User: The target is an HTH HARE-type domain-containing protein from Actinomycetes, possibly just one domain of it.

Its sequence: MSAPDLNPNPDPNAAAAWMAARIEERGWLPQDLAVQHIAKHFGKDLTYTNESGNPAISRKVLAAFRQLTEGTVIWERGAKEWRRRPRDPAARQSD

The starting minibinder: SLIAEGEALLANNDEKGILALVKRVVEAGIDAFSNAEMRVIRRLYRAAYKSFPKFFKKYSAEQ

Folding the sequences together gives this model.
């Protein structure tokens, strides 16, 4: 019996790309819903249990996410959500 | 509908109803909702942050 095609490598970059796409599409992403989705669809190894006993997104995913969004996304501490940074009307910043 | 329920709760500033709906959203998961519903859910989340900051202390995401 050969090994099946069960080669799910947890991929922090894929999870981070999903987070960035949700924020691009919707303008925001609450952390509690994000961690739930990542554990379910990208792998529990990309999450961990924090000191309060709650699931949290791994630091590897968050590092990749910060790199992908590089200053275009902000974290709202009080609301526990990421959202798109309001853009200045300055045109052609990245073009 | 979620949109109608959420909008009524927000219009009435029904703080406890808002939190109860947010808890139902968490139980259902992000896949359960359309983009239109998520726009109302964001408004519910922001109202709940102001009224019940302790509910949100249990998450420790990066900044």
């Amino acid at each position: 019996m050969s090994a099946p095609d069960l080669n799910p490598n947890p991929d922090p970059n894929a999870a981070a790309a999903w987070m960035a796409a949700r924020i691009e599409e919707r303008g925001w992403l609450p952390q509690d819903l994000a961690v739930q989705h990542i554990a379910k669809h990208f792998g529990k190894d990309l999450t961990y249990t924090n000191e309060s006993g709650n699931p949290a997104i791994s630091r590897k995913v968050l590092a990749a996410f910060r790199q992908l969004t590089e200053g275009t996304v902000i974290w709202e501490r009080g609301a526990k959500e990421w959202r798109r940074r309001p853009r200045d009307p300055a045109a052609r910043q990245s073009d | 509908s979620l949109i109608a329920e959420g909008e009524a709760l927000l219009a009435n500033n029904d703080e406890k109803g808002i939190l109860a709906l947010v808890k139902r959203v968490v139980e259902a998961g992000i896949d359960a909702f359309s983009n239109a519903e998520m726009r109302v859910i964001r408004r519910l989340y922001r109202a709940a942050y102001k009224s019940f900051p302790k509910f949100f202390k249990k998450y420790s995401a990066e900044q």

Where does the binder sit?

Expert: It covers a surface that includes target W18, W28, L33 and W75, among polar and charged residues such as E25, R26 and D32. The binder meets it with helix 3, the preceding loop and its C-terminal tail, plus the ends of helices 2 and 4. All structures here are computed, and every effect on binding comes from a calculated assessment of the interface rather than a measurement.

User: What does G29L do in the binder?

Expert: It brings a large predicted loss. Binder G29, in the loop after helix 2, only grazes target Q36, and the leucine candidate cannot be placed reliably. The turn may need glycine's flexibility or small size.

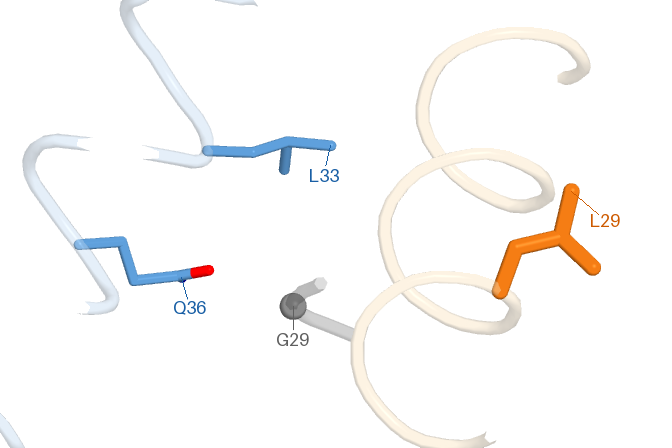
G29L laid onto the earlier pose near target L33 and Q36, with the old side chain gray, the new one orange and target residues blue. Dashes in these pictures mark polar contacts in a single prediction; the text counts only contacts that most of the models share.

User: And A61T, in the tail?

Expert: Predicted binding is essentially unchanged. Alanine rests against target Q31 and W75, while threonine keeps only Q31. New contacts elsewhere, including a backbone hydrogen bond from binder Y59 to target Q31, may compensate. The working design, meaning the best so far, remains the starting one.

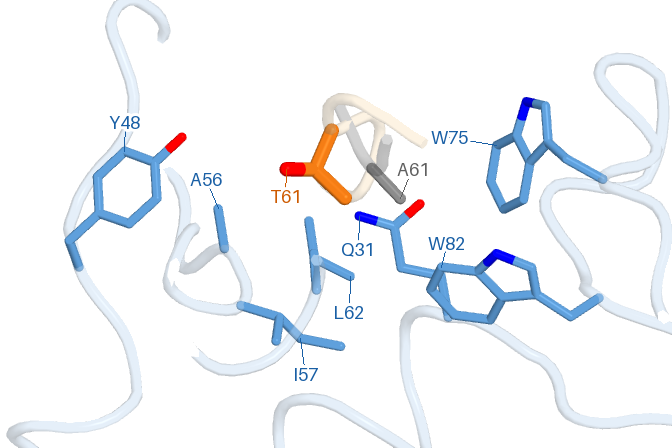
A61T with target Q31, L62, W75 and W82.

User: How about D31E?

Expert: There is no appreciable predicted change, so it is not kept. In the loop before helix 3, binder D31 hydrogen-bonds to target H41. The longer glutamate instead hydrogen-bonds to target W18, forms a salt bridge with R22 and lies against H37, apparently an even trade.

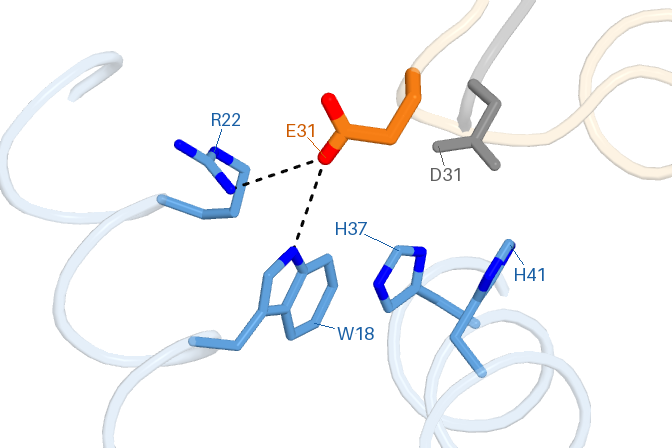
D31E with target W18, R22, H37 and H41.

User: What happens with R42G/R46N?

Expert: The pair gives a large predicted loss, with no dependable pose. Both helix 3 arginines form salt bridges with target E81, despite lying near positive R83, and binder R42 also covers target W28. Those contacts may matter, and glycine can destabilize a helix, but the two effects cannot be separated.

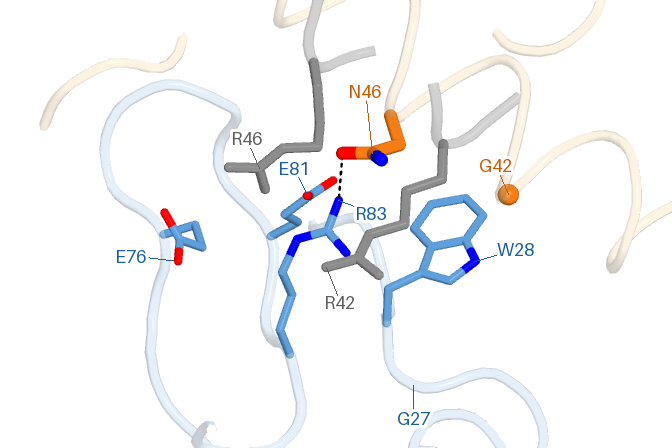
R42G/R46N with target W28, E81 and R83.

User: What about I30R/E62K?

Expert: The predicted loss is large, and the binding mode becomes uncertain. Binder I30 nestles among target W18, L33 and H37, whereas tail residue E62 just brushes target R59, L62 and W82. A charge in isoleucine's largely nonpolar niche is a plausible cause, though the lysine could contribute.

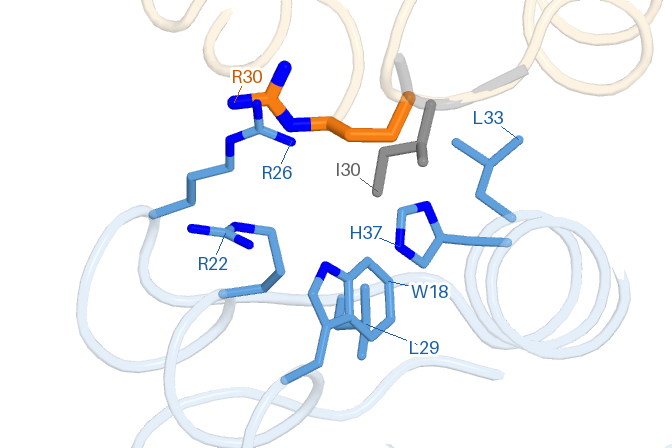
I30R laid onto the earlier pose among target W18, L33 and H37.

User: How does A61E fare?

Expert: It yields a predicted gain and becomes the working design. The glutamate gives up alanine's packing on target Q31 and W75 without finding a consistent partner, so direct contacts do not explain the result. Its negative charge might suit nearby target R77 and K80.

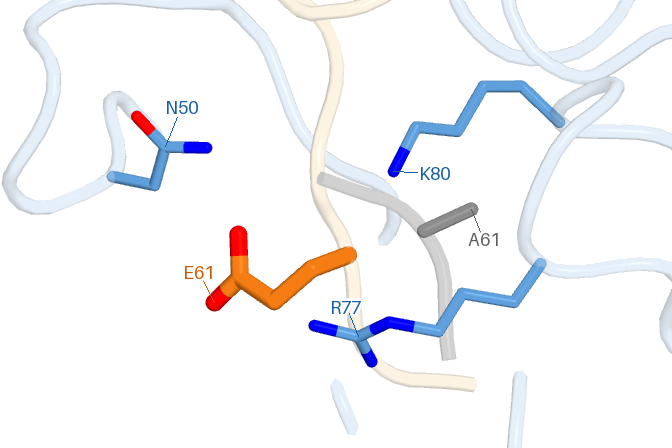
A61E near target N50, R77 and K80, with the old binder laid onto the new pose.

User: And S60V, next door?

Expert: This candidate shows a predicted loss. Serine lightly touches target Q31 and W75, while valine settles against N50. Binder R46 and Y49 pick up contacts, but binder V25 leaves target L33. A small polar residue may fit this part of the tail better.

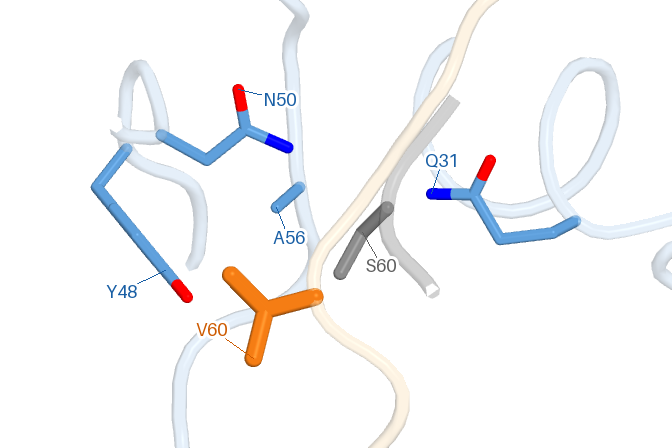
S60V with target Q31, Y48, N50 and A56.

User: What does Y49K do?

Expert: The result is a predicted loss. Both side chains reach from helix 3 to target G78 and A79, so the partners are the same. A flat ring probably covers this small-residue loop better than a flexible, charged lysine.

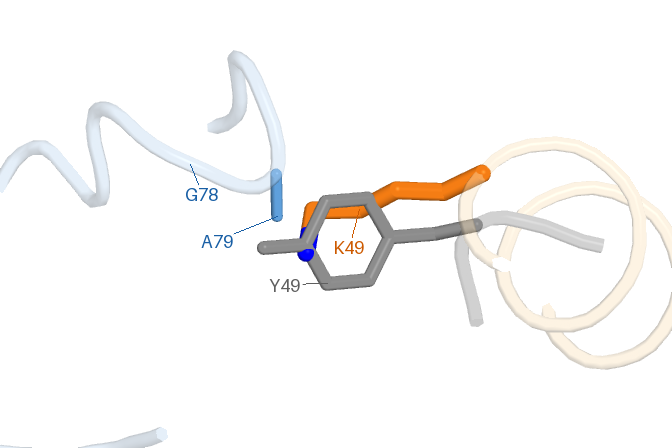
Y49K against target G78 and A79.

User: How about V25A/Q63L?

Expert: A large predicted loss follows, and no trustworthy pose emerges. Binder V25 in helix 2 leans on target L33, and terminal Q63 on target W75. The candidate shrinks one side chain and strips the other's amide, and either could be responsible.

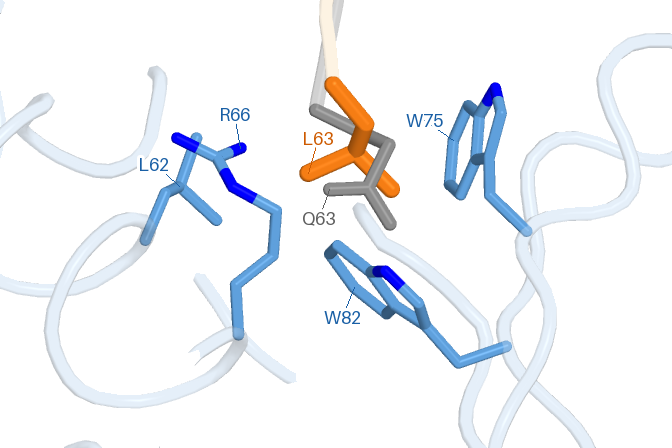
Q63L with target L62, R66, W75 and W82.

User: What about Y59D?

Expert: It causes a large predicted loss and leaves the placement unresolved. Binder Y59, in the tail, only skims target Q31 and N50, which hardly explains such a drop. The ring may help position the tail.

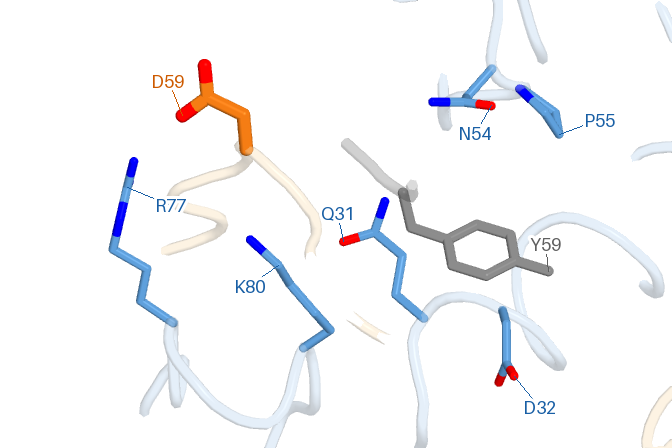
Y59D laid onto the earlier pose near target Q31, D32, N54 and K80.

User: And N35L/Y45F?

Expert: Together they produce a large predicted loss, without a credible pose. In helix 3, binder N35 hydrogen-bonds to target E25 and R26. Binder Y45 lies across target W28, P30, D32 and L33 and hydrogen-bonds to D32. Both substitutions remove polar groups that have partners, a likely cost that cannot be divided between them.

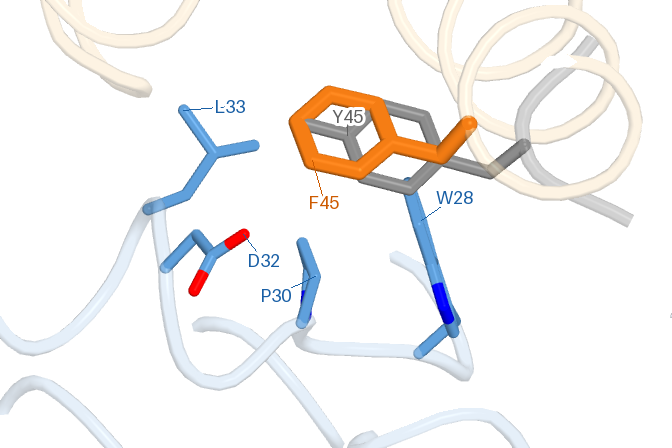
Y45F with target W28, P30, D32 and L33.

User: What happens with A32S?

Expert: There is a predicted gain, and S32 joins E61 in the working design. Neither alanine nor serine holds a lasting target contact from this loop position. Elsewhere, binder Y59 now meets target V35 and P55, and binder E61 forms a salt bridge with target R77, suggesting an indirect effect.

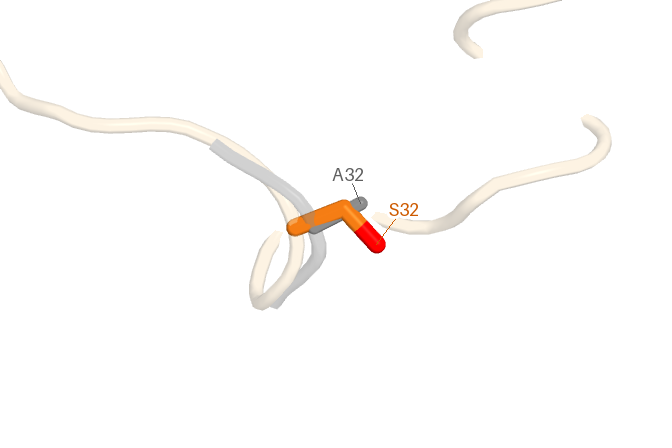
A32S, with no target residue close enough to draw.

User: How does F55Y fare?

Expert: It gives a predicted gain and is carried forward. Neither ring at this helix 4 position steadily touches the target. Binder F56 gains a backbone hydrogen bond to target K80, and binder K58 packs against target N54. Meanwhile, binder R42 loses its salt bridge with target E81, and binder Y59 leaves target P55. The hydroxyl may help by shifting helix 4.

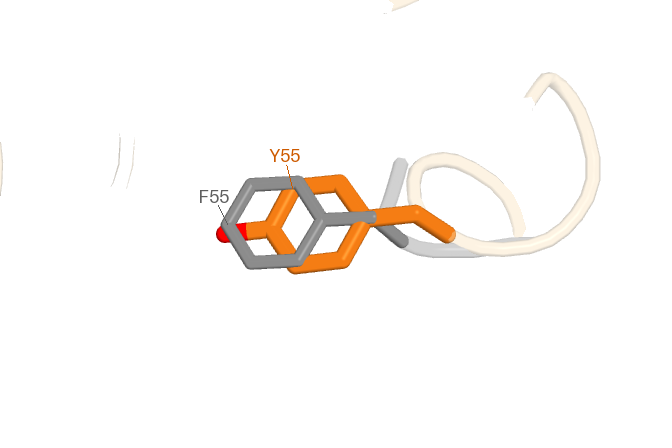
F55Y, with the old binder laid onto the new pose and no target residue close enough to draw.

User: What about I30F?

Expert: The predicted loss is large. Isoleucine fits among target W18, L33 and H37, but phenylalanine keeps only L33 and moves toward R22, R26, L29 and P30. Hydrogen bonds disappear between binder D31 and target H41, binder N35 and target E25, and binder F56 and target K80. Despite new salt bridges elsewhere, the ring seems too bulky for the niche.

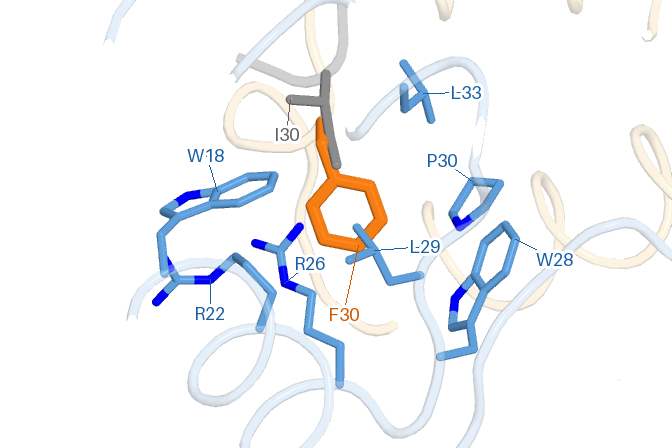
I30F with target W18, R22, R26, L29, P30 and L33.

User: What does Y59D do in the current working design?

Expert: Here it is a predicted loss, milder than before. Tyrosine now rests on target D32 and K80. Aspartate hydrogen-bonds to target N50 and N54 and forms a salt bridge with K80, but binder K58 stops packing on target N54, and binder S60 loses its backbone bond to target Q31. Both results suggest that the ring supports the tail in a way that added polar contacts cannot replace.

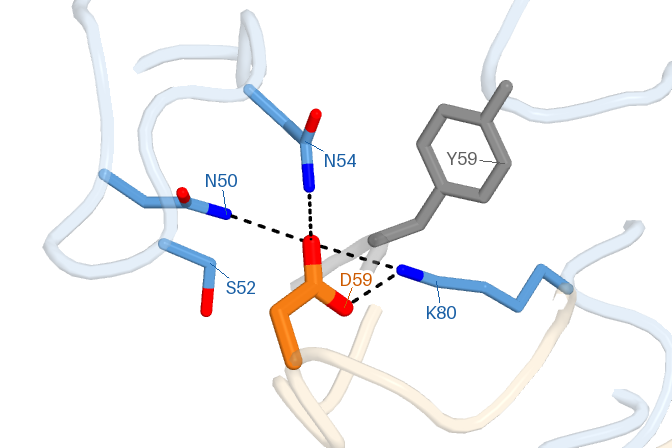
Y59D with target N50, S52, N54 and K80, with the old binder laid onto the new pose.

User: And M38R?

Expert: That substitution brings a large predicted loss, with no convincing placement. Binder M38 in helix 3 lies against target R26 and W28. Arginine would put a positive charge beside R26, probably spoiling a spot suited to a neutral, flexible chain.

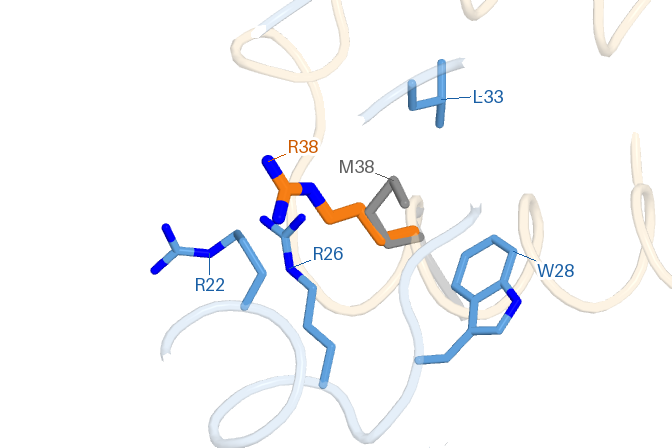
M38R laid onto the earlier pose near target R22, R26, W28 and L33.

User: How about E27K/E62D?

Expert: The pair earns a predicted gain and enters the working design. Binder position 27, in helix 2, only grazes target Q36 before and after. Binder E62 has a salt bridge with target R59, which the shorter aspartate gives up, merely brushing target L62. These contacts do not explain the gain, and neither substitution can be credited alone.

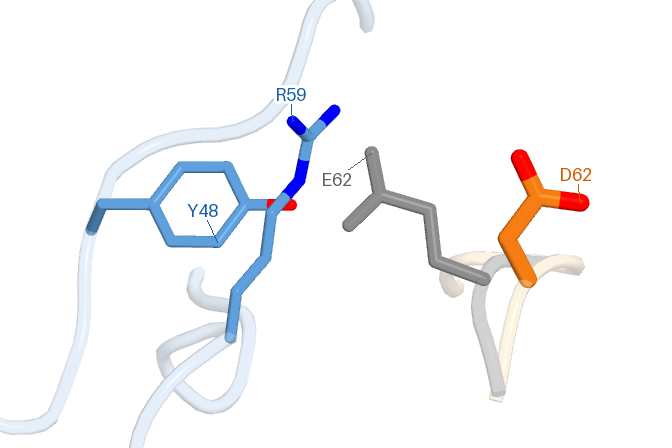
E62D with target Y48 and R59.

User: What happens with N35I/F56W?

Expert: This candidate suffers a large predicted loss. Isoleucine touches target E25 but cannot make asparagine's hydrogen bonds to E25 and R26. Tryptophan leans on target K80, replacing binder F56's backbone bond there. Binder S60 also loses a hydrogen bond to target N50, though salt bridges form elsewhere. Lost hydrogen bonding is a reasonable explanation, but position 35 is again not tested alone.

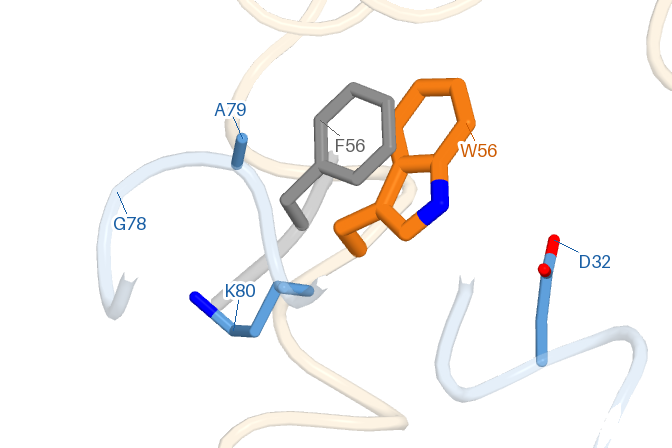
F56W with target D32, G78, A79 and K80.

User: And Q63L by itself?

Expert: Alone, it gives a large predicted loss. Leucine keeps glutamine's packing on target L62, W75 and W82, but the backbone hydrogen bond to R66 disappears. Binder D31 also lets go of target H41, and binder F56 and Y59 of target K80. Glutamine may help hold the tail in register, so this substitution could also account for the V25A/Q63L result.

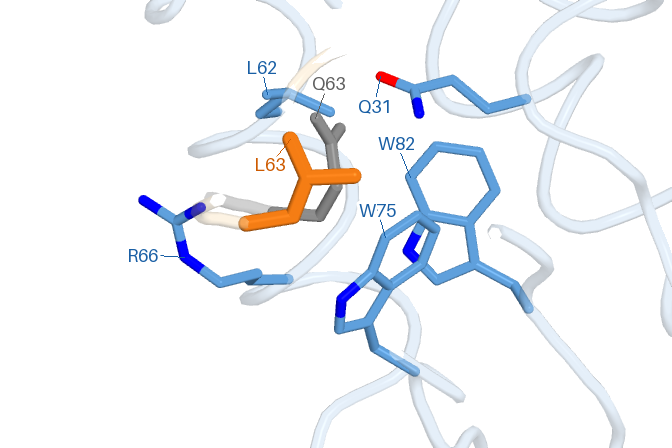
Q63L with target Q31, L62, R66, W75 and W82.

User: Which design is best overall?

Expert: The one carrying E27K/A32S/F55Y/A61E/E62D, which has a confidently modelled interface and a large predicted gain over the start.

Its sequence: SLIAEGEALLANNDEKGILALVKRVVKAGIDSFSNAEMRVIRRLYRAAYKSFPKYFKKYSEDQ

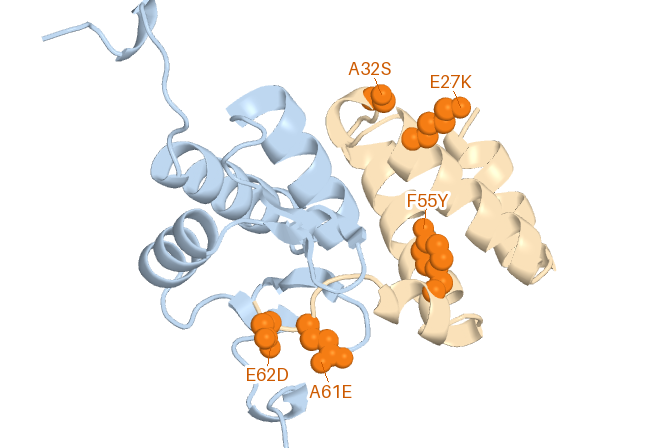
The final complex, with the target pale blue, the binder pale orange and side chains that differ from the start as orange spheres.

User: What does this target want from a binder?

Expert: The predictions favor a hydrophobic center with well-placed polar groups. Binder I30 supplies a compact aliphatic chain for target W18, L33 and H37, supported by binder V25 and V26 on L33. Binder M38, I41, R42 and Y45 cover target W28, and binder Y49 offers a ring to target G78 and A79. Binder N35 and Y45 hydrogen-bond to target E25, R26 and D32, although the evidence for keeping them, like that for R42 and R46, comes from paired substitutions. Either acidic residue serves at binder position 31.

In the binder's tail, the predictions favor aromatic Y59, small polar S60, acidic E61 near target R77 and K80, and glutamine at 63. Binder S32 and Y55 appear to help indirectly, and K27 with D62 is favored as a pair.

The changes to avoid in the binder are leucine at 29, a bulky ring at 30, positive charge at 38 or 49, aspartate at 59, and nonpolar replacements at 60 or 63. New contacts do not ensure a predicted gain when established ones are displaced.